# Shaping a nanobody against an SGNH hydrolase-type esterase

The target is an SGNH hydrolase-type esterase domain-containing protein from Morganellaceae.

Target sequence: MLDWQRYAEQFSFEKYDTVYVILGTNDHVQISEKEKYTSKVRHFIQTIKARNQNVIWLLPPTLKDPTKNRLLDNTRHAIMTASQIEGITTVDTRTVLGETYKDAIDGTTVRTKDGIHITPNGALLTVTELLF

Starting nanobody, numbered sequentially: QVQLVESGGGLVQAGGSLRLSCAASGFTFSYYSMHWYRQAPGKEREWVAAIFSTGDRTHYADSVKGRFTISRDNAKNTVYLQMNSLKPEDTAVYYCNVLMVTDAGFLFSYWGQGTQVTVSS

All structures and binding effects described here come from computational prediction, not laboratory measurement.

## The CDR3 strand and its neighbours

In the binder's CDR3, Phe106 sits among target Tyr7, Phe11, Phe13, Val19, Val21, Leu23 and Phe44, while Phe108 meets target Phe11, Phe13, Tyr16 and Val19. Any binding benefit from Phe106→Val + Phe108→Val? None: it is a large predicted liability. The mutant cannot be placed reliably, perhaps because the valines leave this hydrophobic patch underfilled.

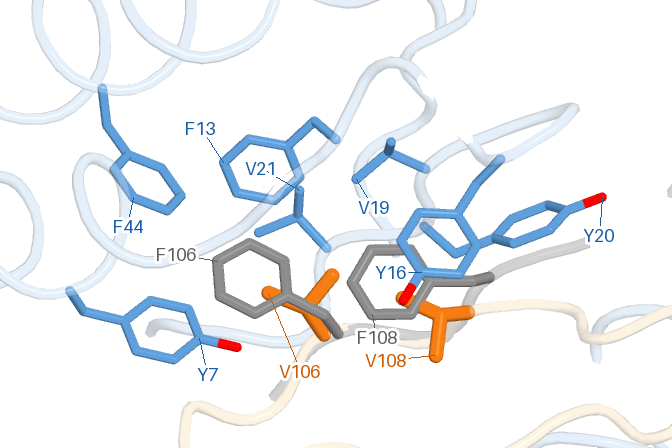
Phe106→Val + Phe108→Val, with old side chains gray, new ones orange, and target residues including Phe13, Tyr16 and Phe44 blue. Only one of the repeated predictions is pictured each time, with dashes for its possible hydrogen bonds; a bond that most other predictions lack is treated as absent in the text.

Binder Leu107 pairs its backbone with target Tyr20 and contacts Tyr20, Ile22 and Ala123. Does Leu107→Ile make a better or a worse binder? A better one, by prediction, and it becomes the parent for further edits. Isoleucine keeps all but the Ile22 contact. The contacts don't explain the gain, though β-branching may favor the strand conformation.

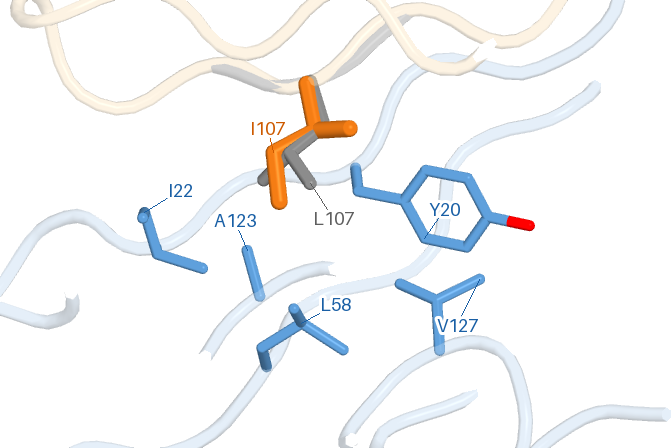
Leu107→Ile beside target Tyr20, Ile22 and Ala123.

Binder His35 touches target Leu124, and binder Arg57 hydrogen-bonds to target Asp106 and Thr108. Is His35→Arg + Arg57→Ser + Ile107→Val, which also alters Tyr20's partner, predicted to bind better? No, comparably, so the parent stays. Arg35 gains a hydrogen bond to target Thr128, Ser57 disengages, and Val107 keeps the backbone pairing. Gains and losses may cancel.

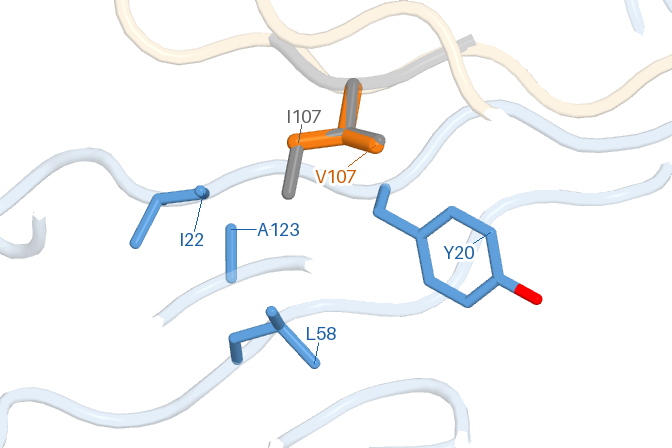
Ile107→Val beside target Tyr20, Ile22 and Ala123.

Binder Met100 grazes target Tyr16, at the patch that binder Phe108 covers. Any benefit from Met100→Leu + Phe108→Leu? Yes, a predicted benefit, and both edits carry forward. Leu100 rests more fully against Tyr16, while Leu108 keeps the ring's partners. Leucine seems sufficient at 108, although neither edit can be credited alone.

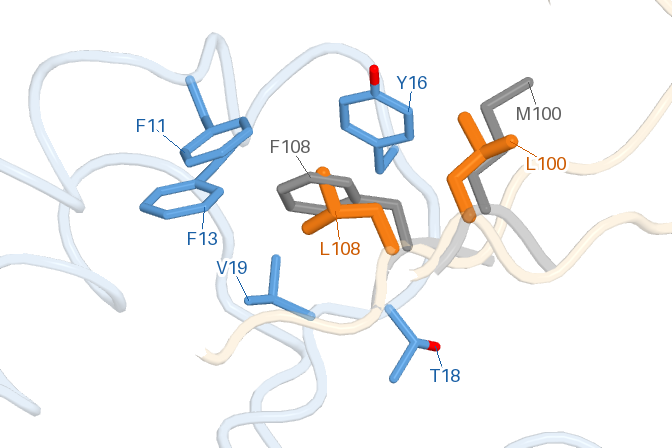
Met100→Leu + Phe108→Leu near target Phe13, Tyr16 and Val19.

## The CDR3 tip and the flanking loops

In CDR1, Ser33 hydrogen-bonds to target Asn121 and touches Leu124. At the CDR3 tip, Thr102 and Ala104 meet target Phe11, the latter also reaching Tyr7. Does Ser33→Val + Thr102→Ala + Ala104→Gly help or hurt? Neither: predicted binding is comparable, and the parent stands. Ala102 still meets Phe11, suggesting that this contact needs no hydroxyl, while Val33 and Gly104 only brush the target.

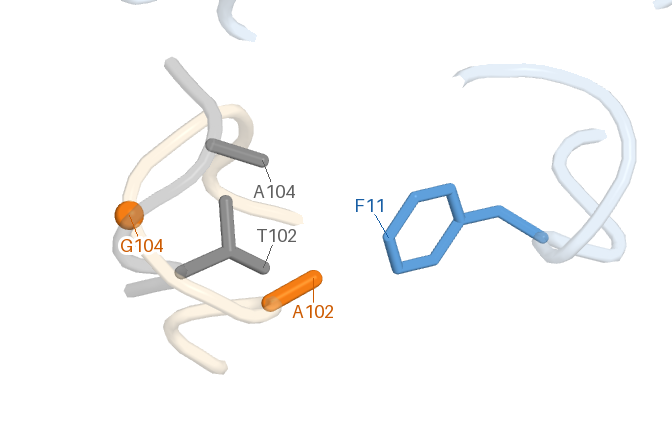
Thr102→Ala + Ala104→Gly near target Phe11, with the old binder overlaid on the new pose.

Binder Thr54 and Asp103 have no lasting partners, while Ile107 lies against target Tyr20 and Ala123. Is Thr54→Val + Asp103→Gly + Ile107→Leu the better binder? No, it is predicted worse and is dropped. Val54 stays unengaged, Gly103 skims target Tyr7 and Phe11, and Leu107 keeps the same partners. Binder Ser33 and Phe52 lose target Leu124, which may contribute, as may reversing the earlier isoleucine edit.

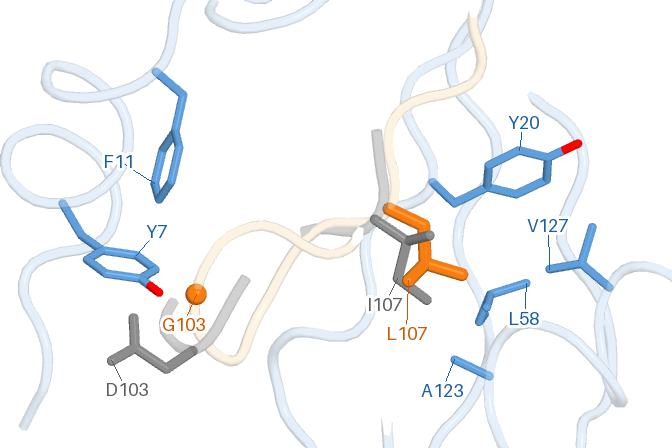
Asp103→Gly + Ile107→Leu with target Tyr7, Phe11, Tyr20 and Ala123.

Binder Leu100 meets target Tyr16, binder Gly105 pairs with target Ile22's backbone, and binder Phe106 fills the aromatic pocket. Any benefit from Leu100→Ala + Gly105→Tyr + Phe106→Tyr? None: predicted binding is far worse. Tyr105 adds contacts with target Leu2, Tyr7, Leu23 and His117, and Tyr106 holds the pocket, but Ala100 scarcely reaches Tyr16. That loss, or burying a hydroxyl among nonpolar groups, may outweigh the additions.

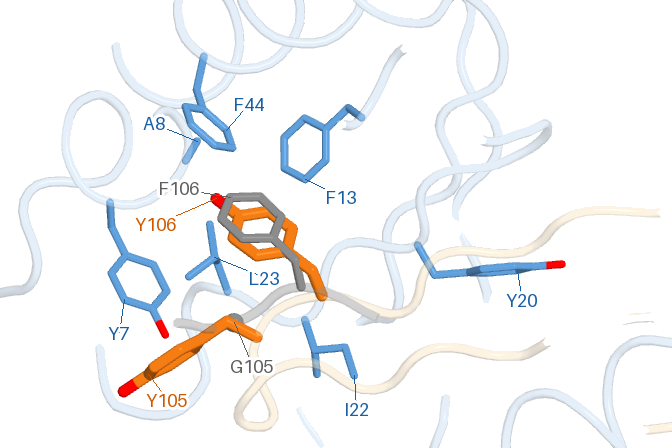
Gly105→Tyr + Phe106→Tyr among target Tyr7, Phe13, Leu23 and Phe44.

In CDR2, Phe52 contacts target Thr108, Asn121 and Leu124, while binder Ile107 and Leu108 lie along target Tyr20 and Val19. Is Phe52→Met + Ile107→Leu + Leu108→Phe better or worse? Worse, in the model. Met52 shifts to target Thr128, Leu107 adds target Ile22 and Leu124, and Phe108 keeps the same partners. CDR1 loses its hold on target Asn121 and Leu124, so a looser fit along that helix may be responsible.

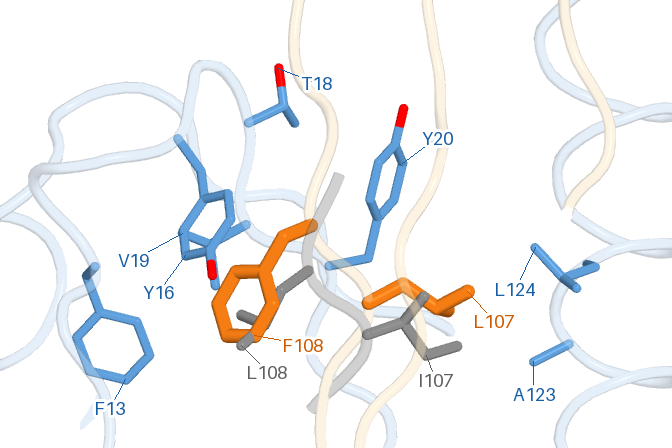
Ile107→Leu + Leu108→Phe beside target Phe13, Tyr16, Tyr20 and Leu124.

The parent still has Thr102 on target Phe11, an unengaged Asp103, and Ile107 on target Tyr20. Is Thr102→Ala + Asp103→Gly + Ile107→Leu predicted to bind better? Yes, and it becomes the parent. Ala102 and Leu107 keep their predecessors' contacts, and Gly103 lightly meets target Tyr7 and Phe11. The last two edits appeared earlier in a losing mutant, so context matters. Perhaps alanine beside glycine lets the tip turn more easily.

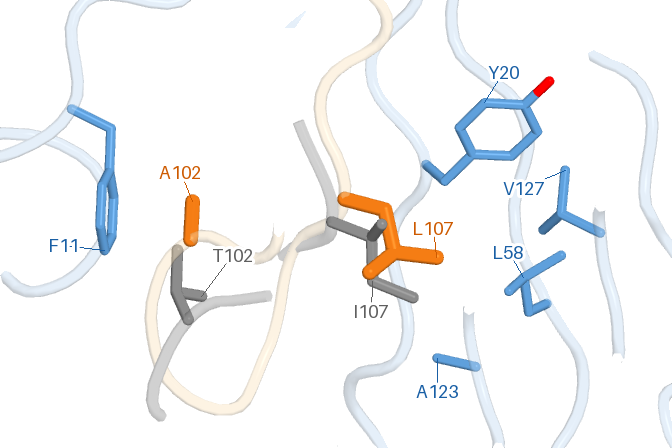
Thr102→Ala + Ile107→Leu with target Phe11, Tyr20 and Ala123.

Binder Ser30 and Ser33 lack stable partners in this parent, and Gly105 offers target Ile22 only its backbone. Any benefit from Ser30→Asp + Ser33→Val + Gly105→Ala? Yes, a computed benefit, and all are kept. Ala105 preserves the pairing and reaches target Tyr7 and Leu23, Val33 meets target Thr128, and Asp30 stays free. Modest added nonpolar contact plausibly helps.

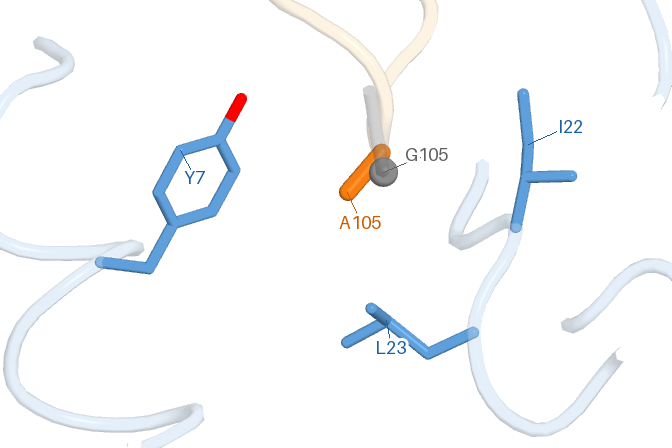
Gly105→Ala beside target Tyr7, Ile22 and Leu23.

## The strand's end and the helix-facing residues

Binder Tyr32 now touches target Leu124, and binder Phe52 meets target Thr128 and Phe132. In CDR3, Leu108 covers target Phe13, Tyr16 and Val19. Does Tyr32→Phe + Phe52→His + Leu108→Gln make a better or a worse binder? A far worse one, by prediction, with no dependable model of the complex. Putting polar histidine and glutamine against largely nonpolar surfaces is a likely cause.

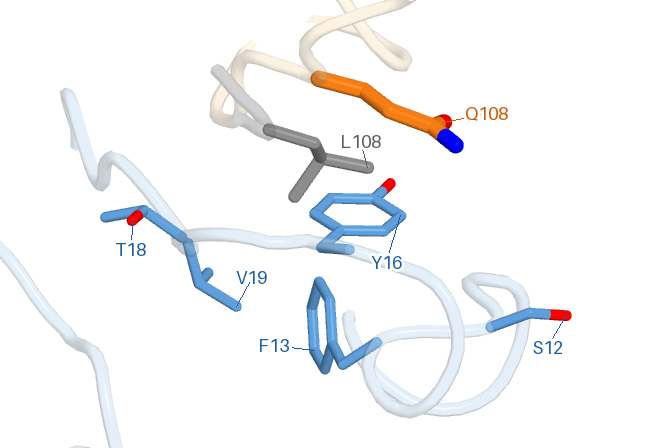
Leu108→Gln near target Phe13, Tyr16 and Val19.

Binder Leu107 spans target Tyr20, Ile22, Ala123, Leu124 and Val127, while binder Ser109 pairs with the backbone of target Asp17 and Thr18. Is Leu107→Val + Ser109→Phe predicted to bind better? No, worse. The backbone bonds survive and Phe109 reaches target Leu131, but Val107 loses Ile22 and Leu124. The added ring may not repay the contacts lost here and in CDR2.

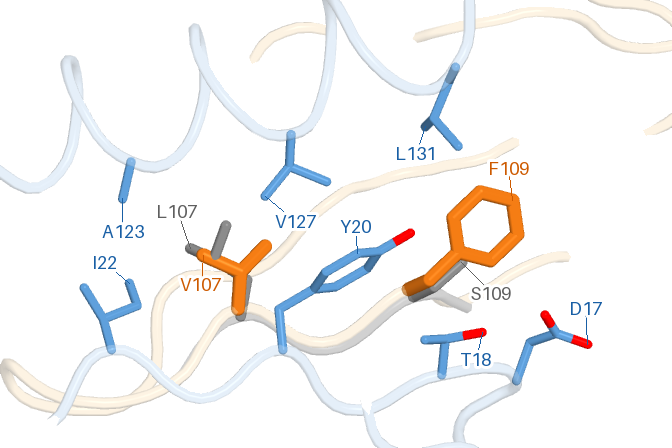
Leu107→Val + Ser109→Phe along target Asp17, Thr18, Tyr20 and Leu131.

Binder Tyr32, Val33 and Leu108 touch target Leu124, Thr128 and the Phe13 patch, respectively. Any benefit from Tyr32→Leu + Val33→Pro + Leu108→Ile? None: it is a severe predicted liability. Leu32 hardly reaches Leu124, Pro33 moves onto it, and Ile108 keeps the same partners. These shifts explain little, but proline, lacking a backbone NH, may distort CDR1.

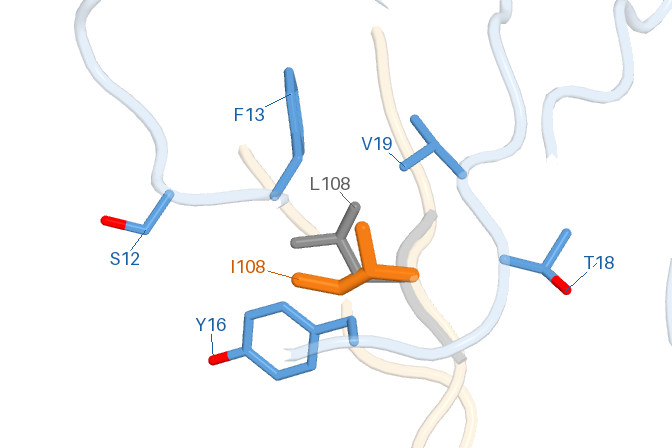
Leu108→Ile near target Phe13, Tyr16 and Val19.

## The rim of the interface

Neither Phe29 in CDR1 nor Thr54 in CDR2 consistently touches the target. Does Phe29→Ser + Thr54→Val help or hurt? It helps predicted binding, giving a new parent. Ser29 stays free and Val54 just brushes target Asn121. The effect may be indirect, through loop repositioning, since binder Tyr31 and Phe52 gain target Pro120 and Leu124, respectively.

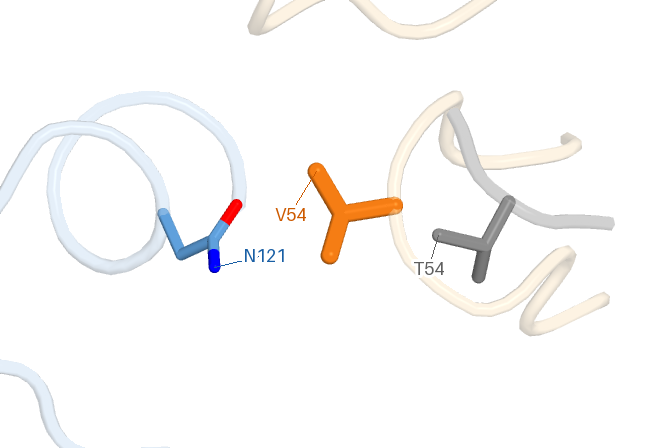
Thr54→Val near target Asn121, with the old binder overlaid on the new pose.

Binder Tyr31 rests on target Pro120 and Asn121, and binder Gly103 skims target Tyr7 and Phe11. Is Tyr31→Gly + Gly103→Tyr predicted to bind better? No, far worse. Gly31 only grazes target Leu124. Tyr103 reaches target Trp4, but binder Ala104 and Ala105 lose their interactions with Tyr7. Removing one ring probably weakens the helix contact, while adding the other may disturb the tip.

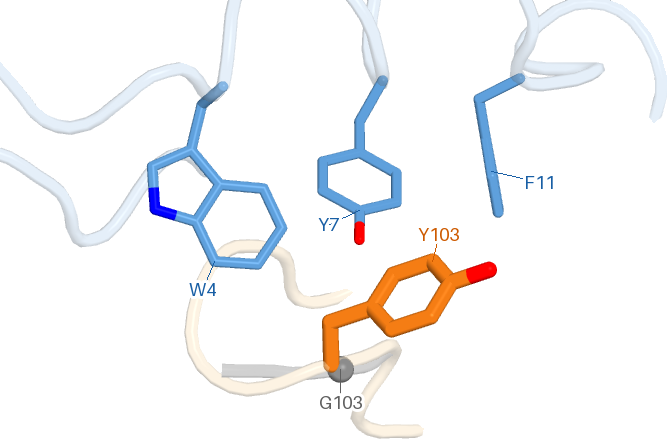
Gly103→Tyr near target Trp4, Tyr7 and Phe11.

## The whole interface

The best design is the Phe29→Ser + Thr54→Val mutant, predicted to bind far better than the start. It inherits Ser30→Asp + Ser33→Val + Met100→Leu + Thr102→Ala + Asp103→Gly + Gly105→Ala + Phe108→Leu.

Final sequence: QVQLVESGGGLVQAGGSLRLSCAASGFTSDYYVMHWYRQAPGKEREWVAAIFSVGDRTHYADSVKGRFTISRDNAKNTVYLQMNSLKPEDTAVYYCNVLLVAGAAFLLSYWGQGTQVTVSS

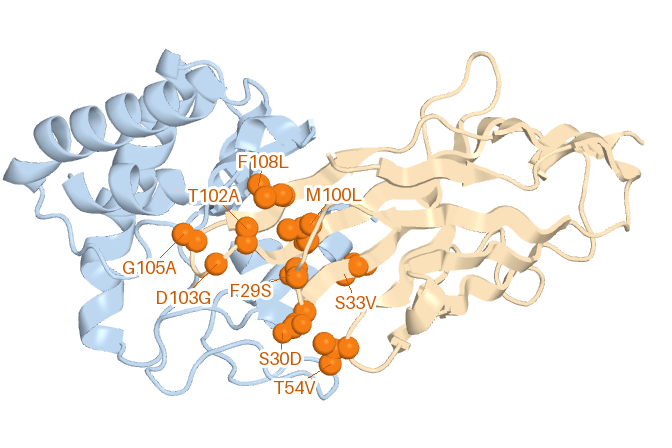
The final complex, with the target pale blue, the binder pale orange, and side chains that differ from the start as orange spheres.

So what does this target want? The predictions favor a CDR3 whose backbone at 105, 107 and 109 pairs with target Ile22, Tyr20, Thr18 and Asp17. Around that strand they favor hydrophobic binder side chains: phenylalanine at 106, leucine or isoleucine at 107, and leucine at 100 and 108, with small residues from 102 to 105. Binder Tyr31, Phe52, Leu99 and Val101 cover the target helix from Pro120 to Thr128.

The predictions disfavor shrinking both 106 and 108 to valine, adding polarity at 52, 106 or 108, putting bulky rings at 103, 105 or 109, and placing glycine at 31 or proline at 33. Each of these warnings comes from combined edits, so individual blame remains uncertain.